A tryptophan sits in a loop of our target, a bacterial DUF3795 domain-containing protein. Two lysines lie near it, and further along the site a helix presents a greasy patch bordered by glutamates. Against this surface we place a helical minibinder of 66 residues.

The target sequence: MKSKKNTACCGIYCPDCIHYKNKYSVYALLLKEHLIEINFDKYAKIKSPFGEQFQKYDEFEEVLNALAGTECNWACRVGGGCSGVPCKIMECCFSNEYEGCWDCPEVEGCDKFDFLAPRCGQMPKNNIRKIQKFGLQHWIEHRDNFYIWQK

The starting binder: MERFRRAPLRDLREAADEGLFARVIRLIKEVIRRGRSGRTIRIVRKALAMMDDDRYEEALSLLRSA

Folding the sequences together gives this model.
Amino acid sequence: MKSKKNTACCGIYCPDCIHYKNKYSVYALLLKEHLIEINFDKYAKIKSPFGEQFQKYDEFEEVLNALAGTECNWACRVGGGCSGVPCKIMECCFSNEYEGCWDCPEVEGCDKFDFLAPRCGQMPKNNIRKIQKFGLQHWIEHRDNFYIWQK
Amino acid sequence: MERFRRAPLRDLREAADEGLFARVIRLIKEVIRRGRSGRTIRIVRKALAMMDDDRYEEALSLLRSA
């Protein structure tokens, strides 16, 4: 049951996802609220020989806001997903009454996976192939590292 | 989303556990937005530690009393 709940329709295993049940959005929000309180943006806007790196503050703030706003508190199968945006892969599977993309004969050529590249590379489809080979209950024992930078 | 409601393959107990996690995160963020002190940081760290142990109801109680 744990393997099924945590295996998204697209073959991502939720515990392998960098966003799943993350805490960095909480830490980002703490930092953001403090920087707002002390008006650090006004300090950073003034060019100075001390802290020249603060001239990049606008780009930093964009990244900080993205981190603070990134939530995934649920496995995809139980209503989770990236910031509440409906997942086209999951919608397709539900429409076709598939348990996941491992039930789809067209999975290898499917372009709905394109948004996962390049960070995930071919790993979602690699996982689907393992689910097809080993079954949904046992495939996680055979999974590789998920992100392209992992060994 | 109507399609999500029509196709849940979810254990009710598992859905309840995921719901508690989400509620703790939401309440933590509410506490952060209200709080302006070192006490807020300590409360948030303690709540996060409770979540690591799946003690979601204790975390909710802590955050509600904050």
């Amino acid at each position: 049951m744990k393997s099924k709940k945590n295996t998204a329709c697209c073959g991502i295993y939720c515990p392998d996802c960098i966003h799943y049940k993350n805490k960095y959005s909480v830490y980002a929000l703490l930092l953001k609220e403090h920087l707002i309180e002390i008006n650090f943006d006004k300090y950073a806007k003034i060019k100075s020989p001390f802290g020249e790196q603060f001239q990049k503050y606008d780009e930093f703030e964009e990244v900080l806001n993205a981190l603070a706003g990134t939530e995934c508190n649920w496995a995809c199968r139980v209503g989770g997903g990236c910031s509440g945006v409906p997942c086209k892969i999951m919608e397709c599977c539900f429409s076709n009454e598939y348990e996941g993309c491992w039930d789809c004969p067209e999975v290898e050529g499917c372009d709905k996976f394109d948004f996962l590249a390049p960070r995930c590379g071919q790993m979602p489809k690699n996982n689907i192939r393992k689910i097809q080979k080993f079954g949904l209950q046992h495939w996680i024992e055979h999974r590789d590292n998920f992100y392209i930078w992992q060994k | 989303m109507e399609r999500f409601r029509r196709a849940p393959l979810r254990d009710l107990r598992e859905a309840a556990d995921e719901g508690l996690f989400a509620r703790v995160i939401r309440l933590i963020k509410e506490v952060i937005r209200r709080g302006r002190s070192g006490r807020t940081i300590r409360i948030v760290r303690k709540a996060l530690a409770m979540m690591d142990d799946d003690r979601y109801e204790e975390a909710l109680s802590l955050l509600r009393s904050a």

None of these binders has been made or assayed, so every structure and every effect on binding is a prediction. Each trial alters the parent sequence, meaning the best binder so far, and is compared with it.

We begin with E18→L/R33→L/R36→W. On the binder's second helix, E18 forms salt bridges with the target's K5 and K21, hydrogen-bonds to its Y20 and rests on its W74, the loop tryptophan. Binder R33 touches target L29, and R36, in the following loop, touches target E37. Predicted affinity falls. No reliable pose emerges, so we can only suspect the loss of charged partners for the target's lysines and glutamates.

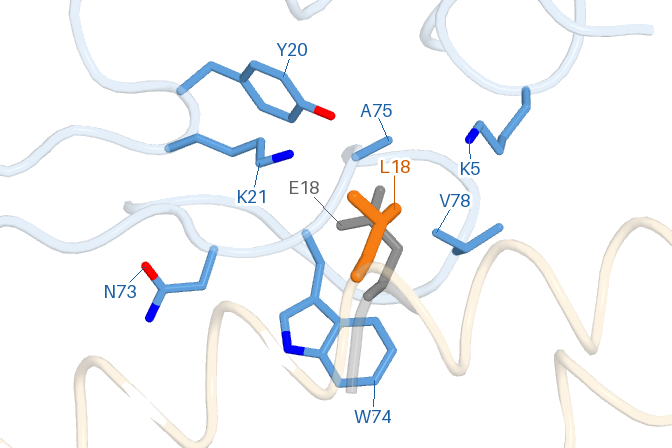
E18→L near target K5, K21 and W74, with the old side chain gray, the new one orange and target residues blue. Only one of the repeated predictions is pictured each time, with dashes for its possible hydrogen bonds; only those that persist from model to model count as bonds in the text.

Trial two is F4→Y/F21→I/A22→G. Binder F4 has no stable contact, F21 lies against target K21 and N73, and A22 against target W74. This variant is expected to be a much weaker binder, and its placement is uncertain. Isoleucine gives up a flat ring and glycine tends to loosen helices; either could matter.

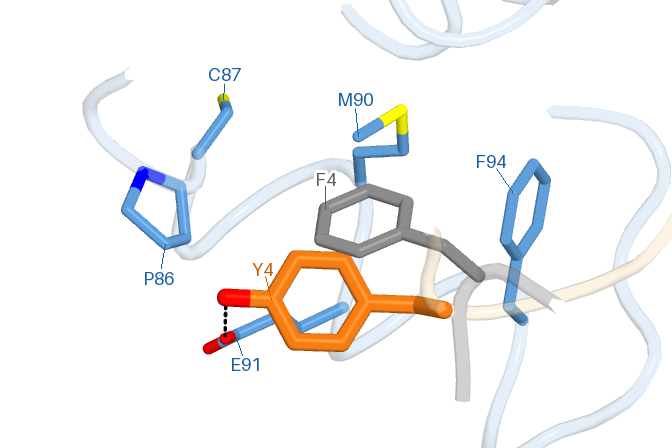
F4→Y with target C87, M90 and F94.

Next comes R10→F/F21→L/L48→A. Besides F21, this changes R10 on the first helix, which touches target V78, and L48 on the third, which meets target K23 and Y27. It is predicted to bind worse. The pose is unresolved, but two smaller side chains plausibly cover less of the target.

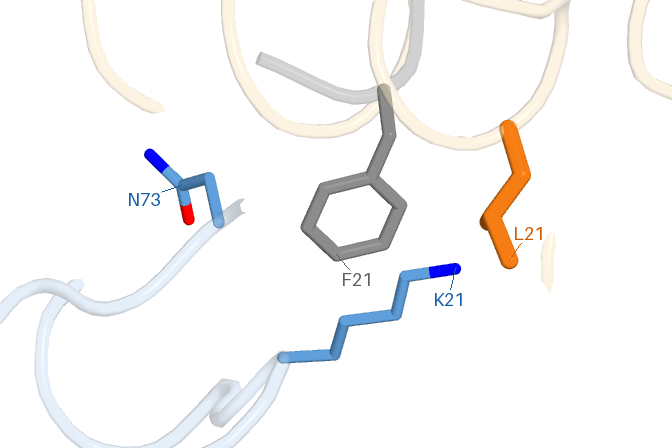
F21→L, overlaid on the parent's pose, beside target K21 and N73.

In F4→L/E14→V/E18→W, two binder glutamates that touch target K5 are replaced, along with the free F4. The set is predicted to be tolerated, scoring about level. The pose shifts: V14 touches target K5 and V78, W18 spreads over target Y20, K21 and C72 through A75, and binder R36 leaves target E37. Broader packing may offset the lost salt bridges.

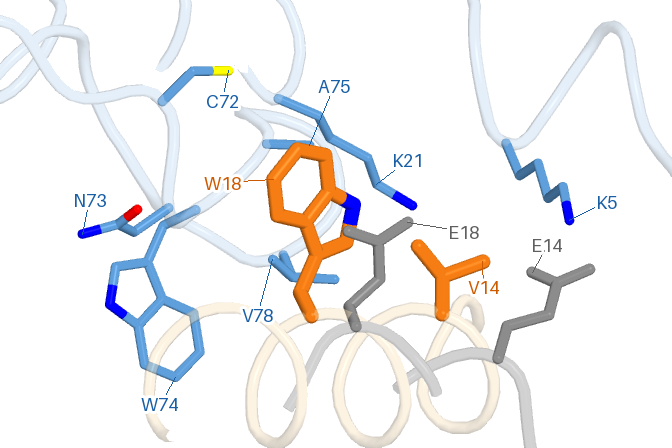
E18→W and E14→V with target K5, K21, W74 and V78.

Now consider A15→Y/I25→S/K29→L. Binder A15 grazes target W74, and I25 rests on target N73. Binder K29 lies along target S25 and L29, hydrogen-bonding to the serine and forming a salt bridge with target E71. Predicted affinity falls sharply, with no dependable pose. Leucine can make neither polar bond, though the other substitutions may contribute.

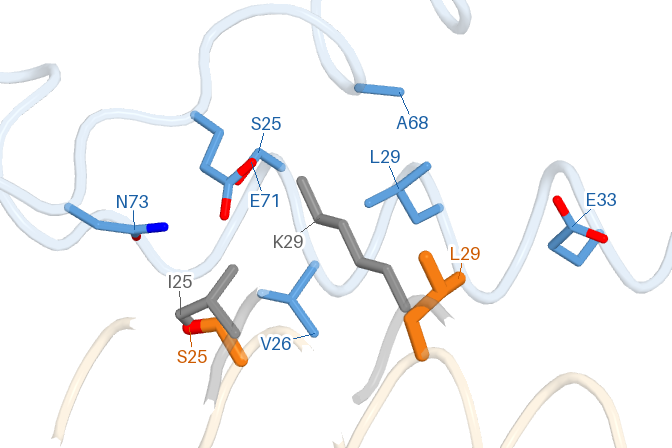
K29→L and I25→S with target S25, L29, E71 and N73.

Trial six, F4→L/E18→Y/R36→K, revisits the free F4, the E18 beside the target's lysines and the R36 on target E37. Predicted affinity hardly moves. Y18 keeps only target W74, and K36 finds no steady partner. As the binder shifts, its F21 and A22 lose target N73 and W74, its R26 takes over the E71 salt bridge from K29, and its I25 reaches target V26. Gains and losses seem to cancel.

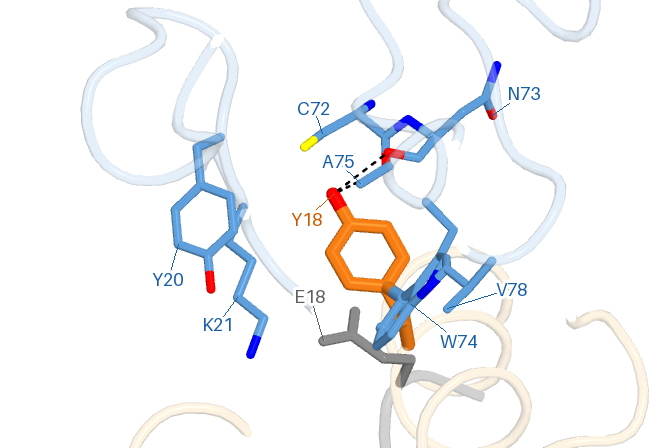
E18→Y with target Y20, K21 and W74.

With R10→F/F21→Q/I32→M, we alter the contacts on target V78, K21 and N73, plus binder I32, which sits on target L29, L30 and E33. The variant is far inferior by the score. Its pose is doubtful; losing the ring at 21 or the compact branch at 32 could be responsible.

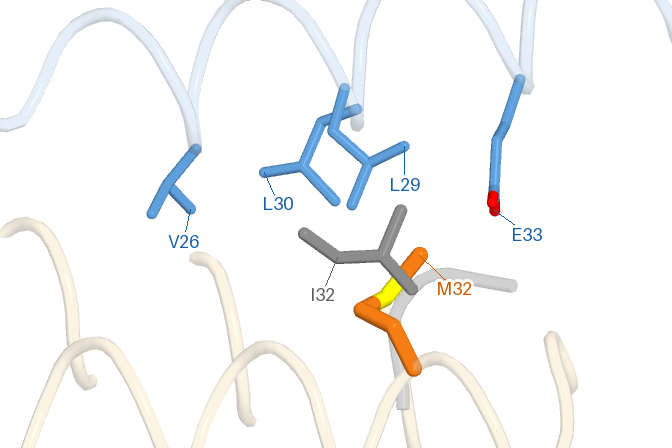
I32→M with target V26, L29, L30 and E33.

M1→I/L9→F/E18→S changes two binder residues without steady contacts and the salt-bridging E18. It is predicted to bind about as well as the parent sequence. S18 retains target W74, and F9 brushes target R77 and V78. Apparently the salt bridges at 18 are dispensable here, so their loss alone may not explain trial one.

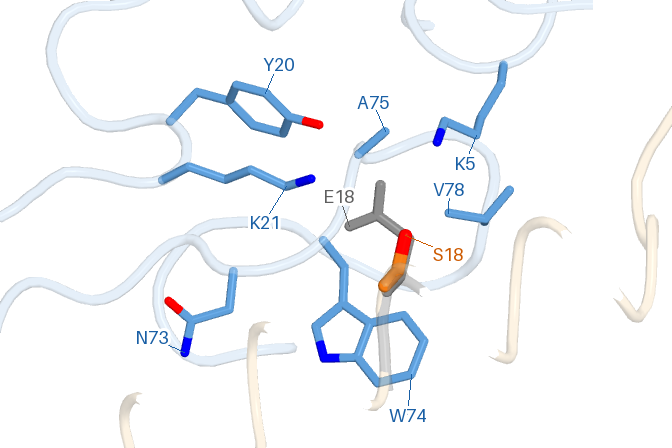
E18→S with target K5, K21 and W74.

Then we have E14→Y/E18→M/K29→N, replacing both glutamates near target K5 and the lysine paired with target E71. This is predicted to be very damaging, and no pose can be trusted. Since both glutamates went in trial four at no net cost, suspicion falls on the shorter, uncharged N29.

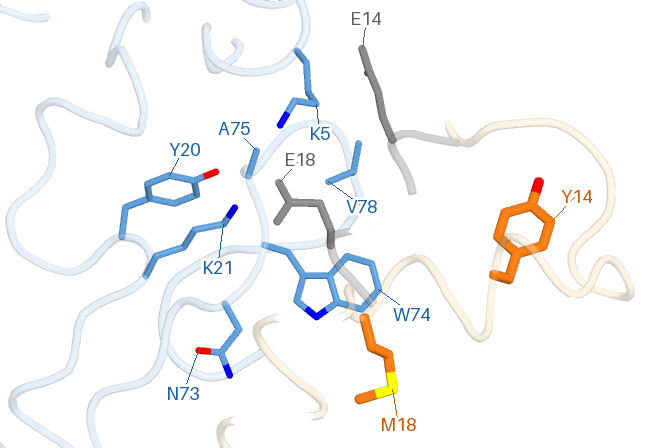
E18→M and E14→Y, overlaid on the parent's pose, near target K5, K21 and W74.

Trial ten is R3→H/I25→L/I32→V. Binder R3 has no lasting contact, while the isoleucines meet target N73 and the patch around target L30. We expect a weaker binder. Without a credible pose the cause stays open, but even these conservative changes may spoil a close fit.

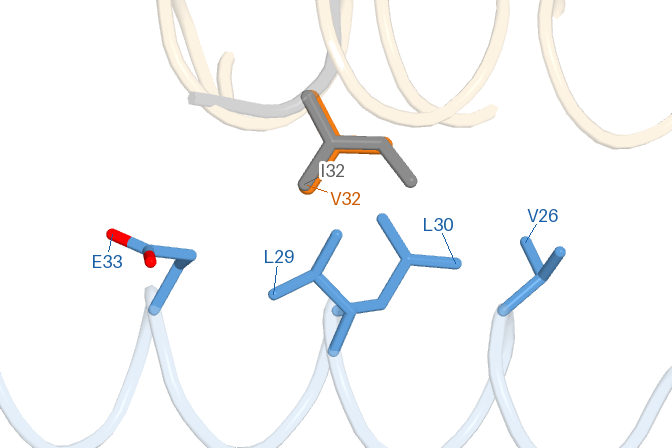
I32→V with target V26, L29, L30 and E33.

In F4→L/L9→V/F21→Q, only F21 has steady contacts to begin with, on target K21 and N73. Predicted affinity drops, and the placement is again uncertain. F4→L appeared in two neutral variants, which points toward the missing ring, although L9→V is not excluded.

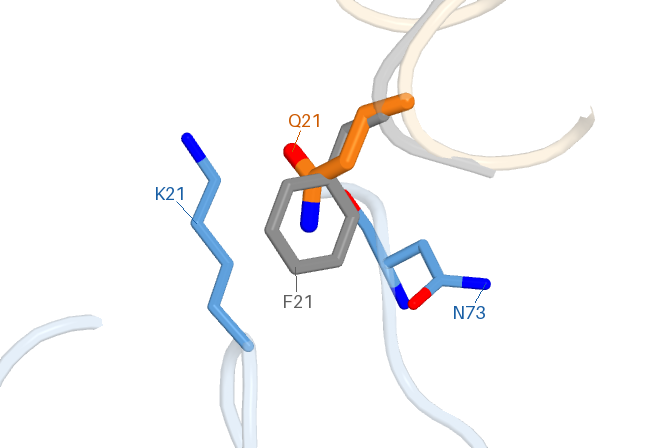
F21→Q beside target K21 and N73.

R3→N/F21→W/R36→T changes the free R3, that same ring, and the loop arginine on target E37. The result is expected to be a much stronger binder, and it becomes the parent sequence. N3 stays free and W21 keeps target K21 and N73. In a shifted pose, T36 nestles among target L30, E33, H34 and E37, hydrogen-bonding to the last two, while binder I41 reaches target L30. A short hydroxyl side chain probably lets the loop sit closer, though the larger ring may share the credit.

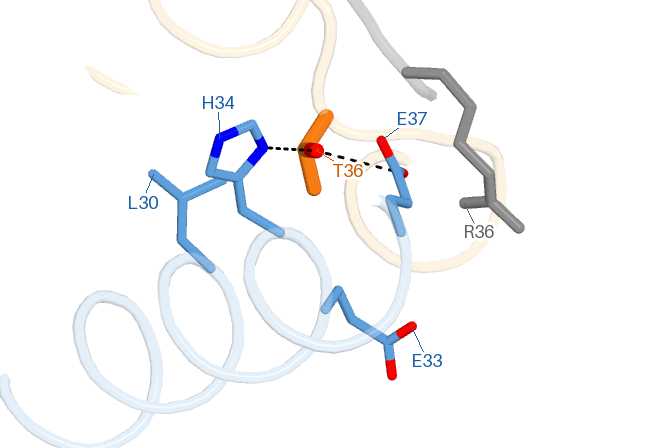
R36→T with target L30, E33, H34 and E37.

On this new parent we try K29→M/I32→R/D52→F. Binder K29 and D52 form salt bridges with target E71 and K23, respectively, and I32 covers target L29 and L30. The variant is predicted to bind far worse. No convincing pose results, but removing two ion pairs and putting a charge on leucines are both plausible costs.

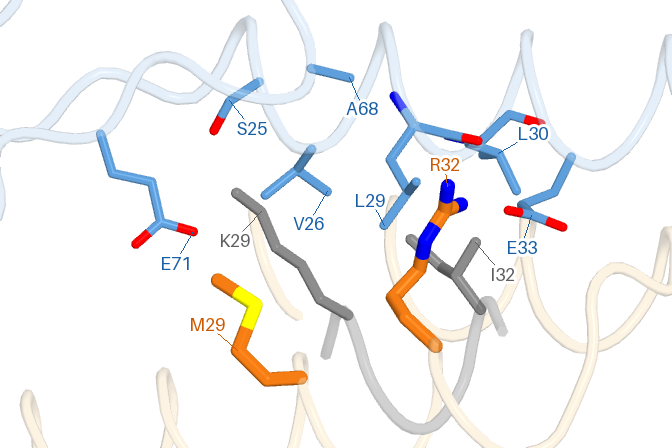
I32→R and K29→M, overlaid on the parent's pose, with target L29, L30 and E71.

Trial fourteen is E18→Q/K29→N/L48→M. Binder E18 now touches target K5 and W74, K29 bonds to target S25 and E71, and L48 lies on target K23 and Y27. Predicted affinity falls steeply, leaving the pose undetermined. As in trial nine, asparagine may be unable to replace the lysine's reach and charge.

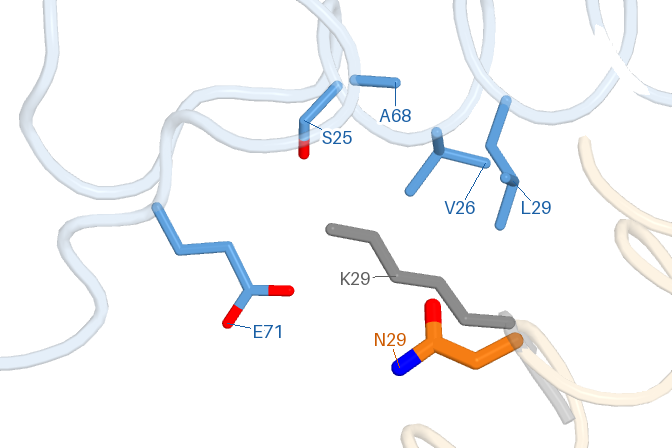
K29→N, overlaid on the parent's pose, with target S25, L29 and E71.

K29→I/G35→K/L48→D takes those same K29 and L48, along with a loop glycine that skims target E37. By the score it is greatly inferior. The pose is unreliable, but the bridge to target E71 cannot survive, and aspartate seems a poor cover for target Y27.

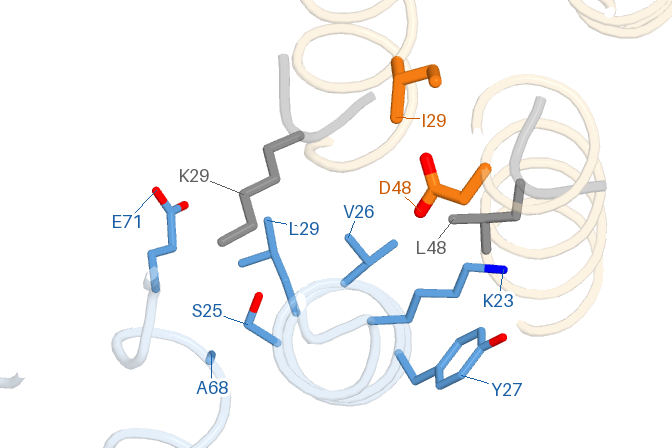
K29→I and L48→D, overlaid on the parent's pose, with target K23, Y27 and E71.

Next is D11→E/A15→V/E18→D. The first two lack steady contacts in this parent, while E18 pairs with target K5 and touches target W74. The combination is predicted to be advantageous and is carried forward. E11 and V15 stay free, but D18 bridges target K5 and K21, hydrogen-bonds to target Y20 and the A75 backbone, and keeps W74. The shorter acid likely fits this polar pocket better, though it is never tried alone.

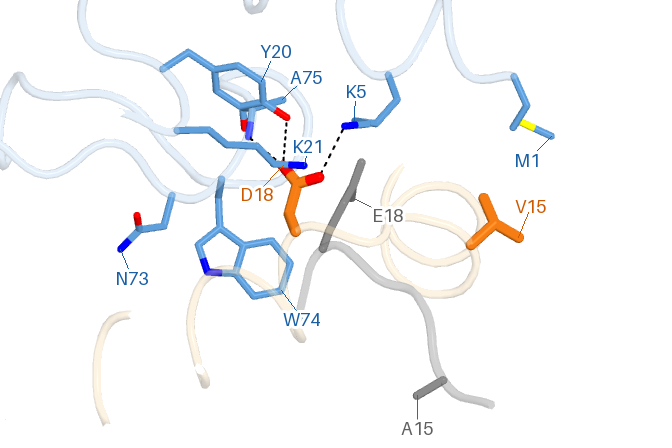
E18→D and A15→V with target K5, Y20, K21, W74 and A75.

In E2→R/R23→E/L48→F, two binder residues with no stable contacts reverse charge, and the leucine on target K23 and Y27 becomes aromatic. Predicted affinity is essentially unchanged, so the parent sequence stays. F48 keeps both neighbors and adds target V26, which binder I25 also reaches. The ring evidently fits, but the extra contacts bring no clear gain.

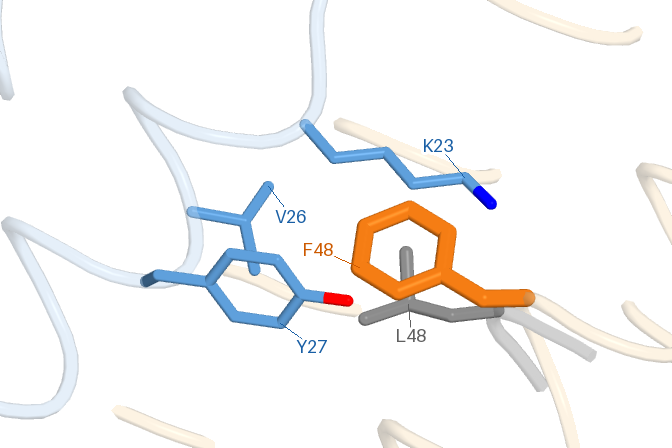
L48→F with target K23, V26 and Y27.

The best design overall therefore carries R3→N/D11→E/A15→V/E18→D/F21→W/R36→T. It is predicted to bind far better than the start, with a confidently modelled interface.

Its sequence: MENFRRAPLRELREVADDGLWARVIRLIKEVIRRGTSGRTIRIVRKALAMMDDDRYEEALSLLRSA

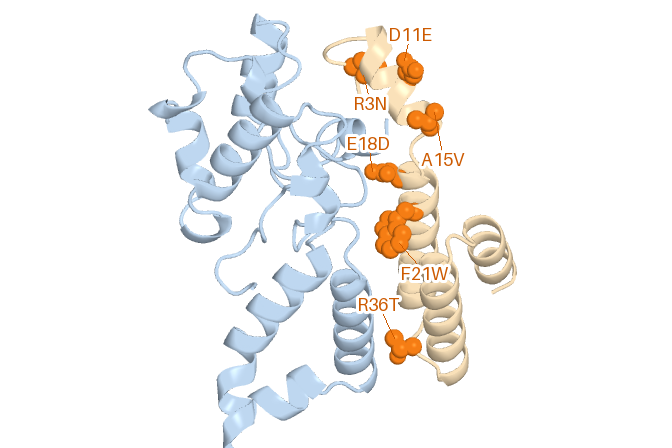
The final complex, with the target pale blue, the binder pale orange and side chains that differ from the start as orange spheres.

So what does this target want? The predictions favor a binder whose second helix carries the interface: aspartate at 18 between target K5 and K21, an aromatic ring at 21 against target K21 and N73, lysine at 29 reaching target S25 and E71, and isoleucine at 32 on target L29 and L30. Beyond that helix, they favor threonine at 36 beside target H34 and E37, and a sizeable hydrophobic residue at 48 on target Y27. Binder D52 also keeps its salt bridge to target K23.

Position 18 accepts several alternatives with little predicted change. What the predictions discourage is replacing binder K29, which always accompanies a large loss, removing the ring at 21, or altering I32. Because substitutions always come in groups, each of these preferences remains an inference.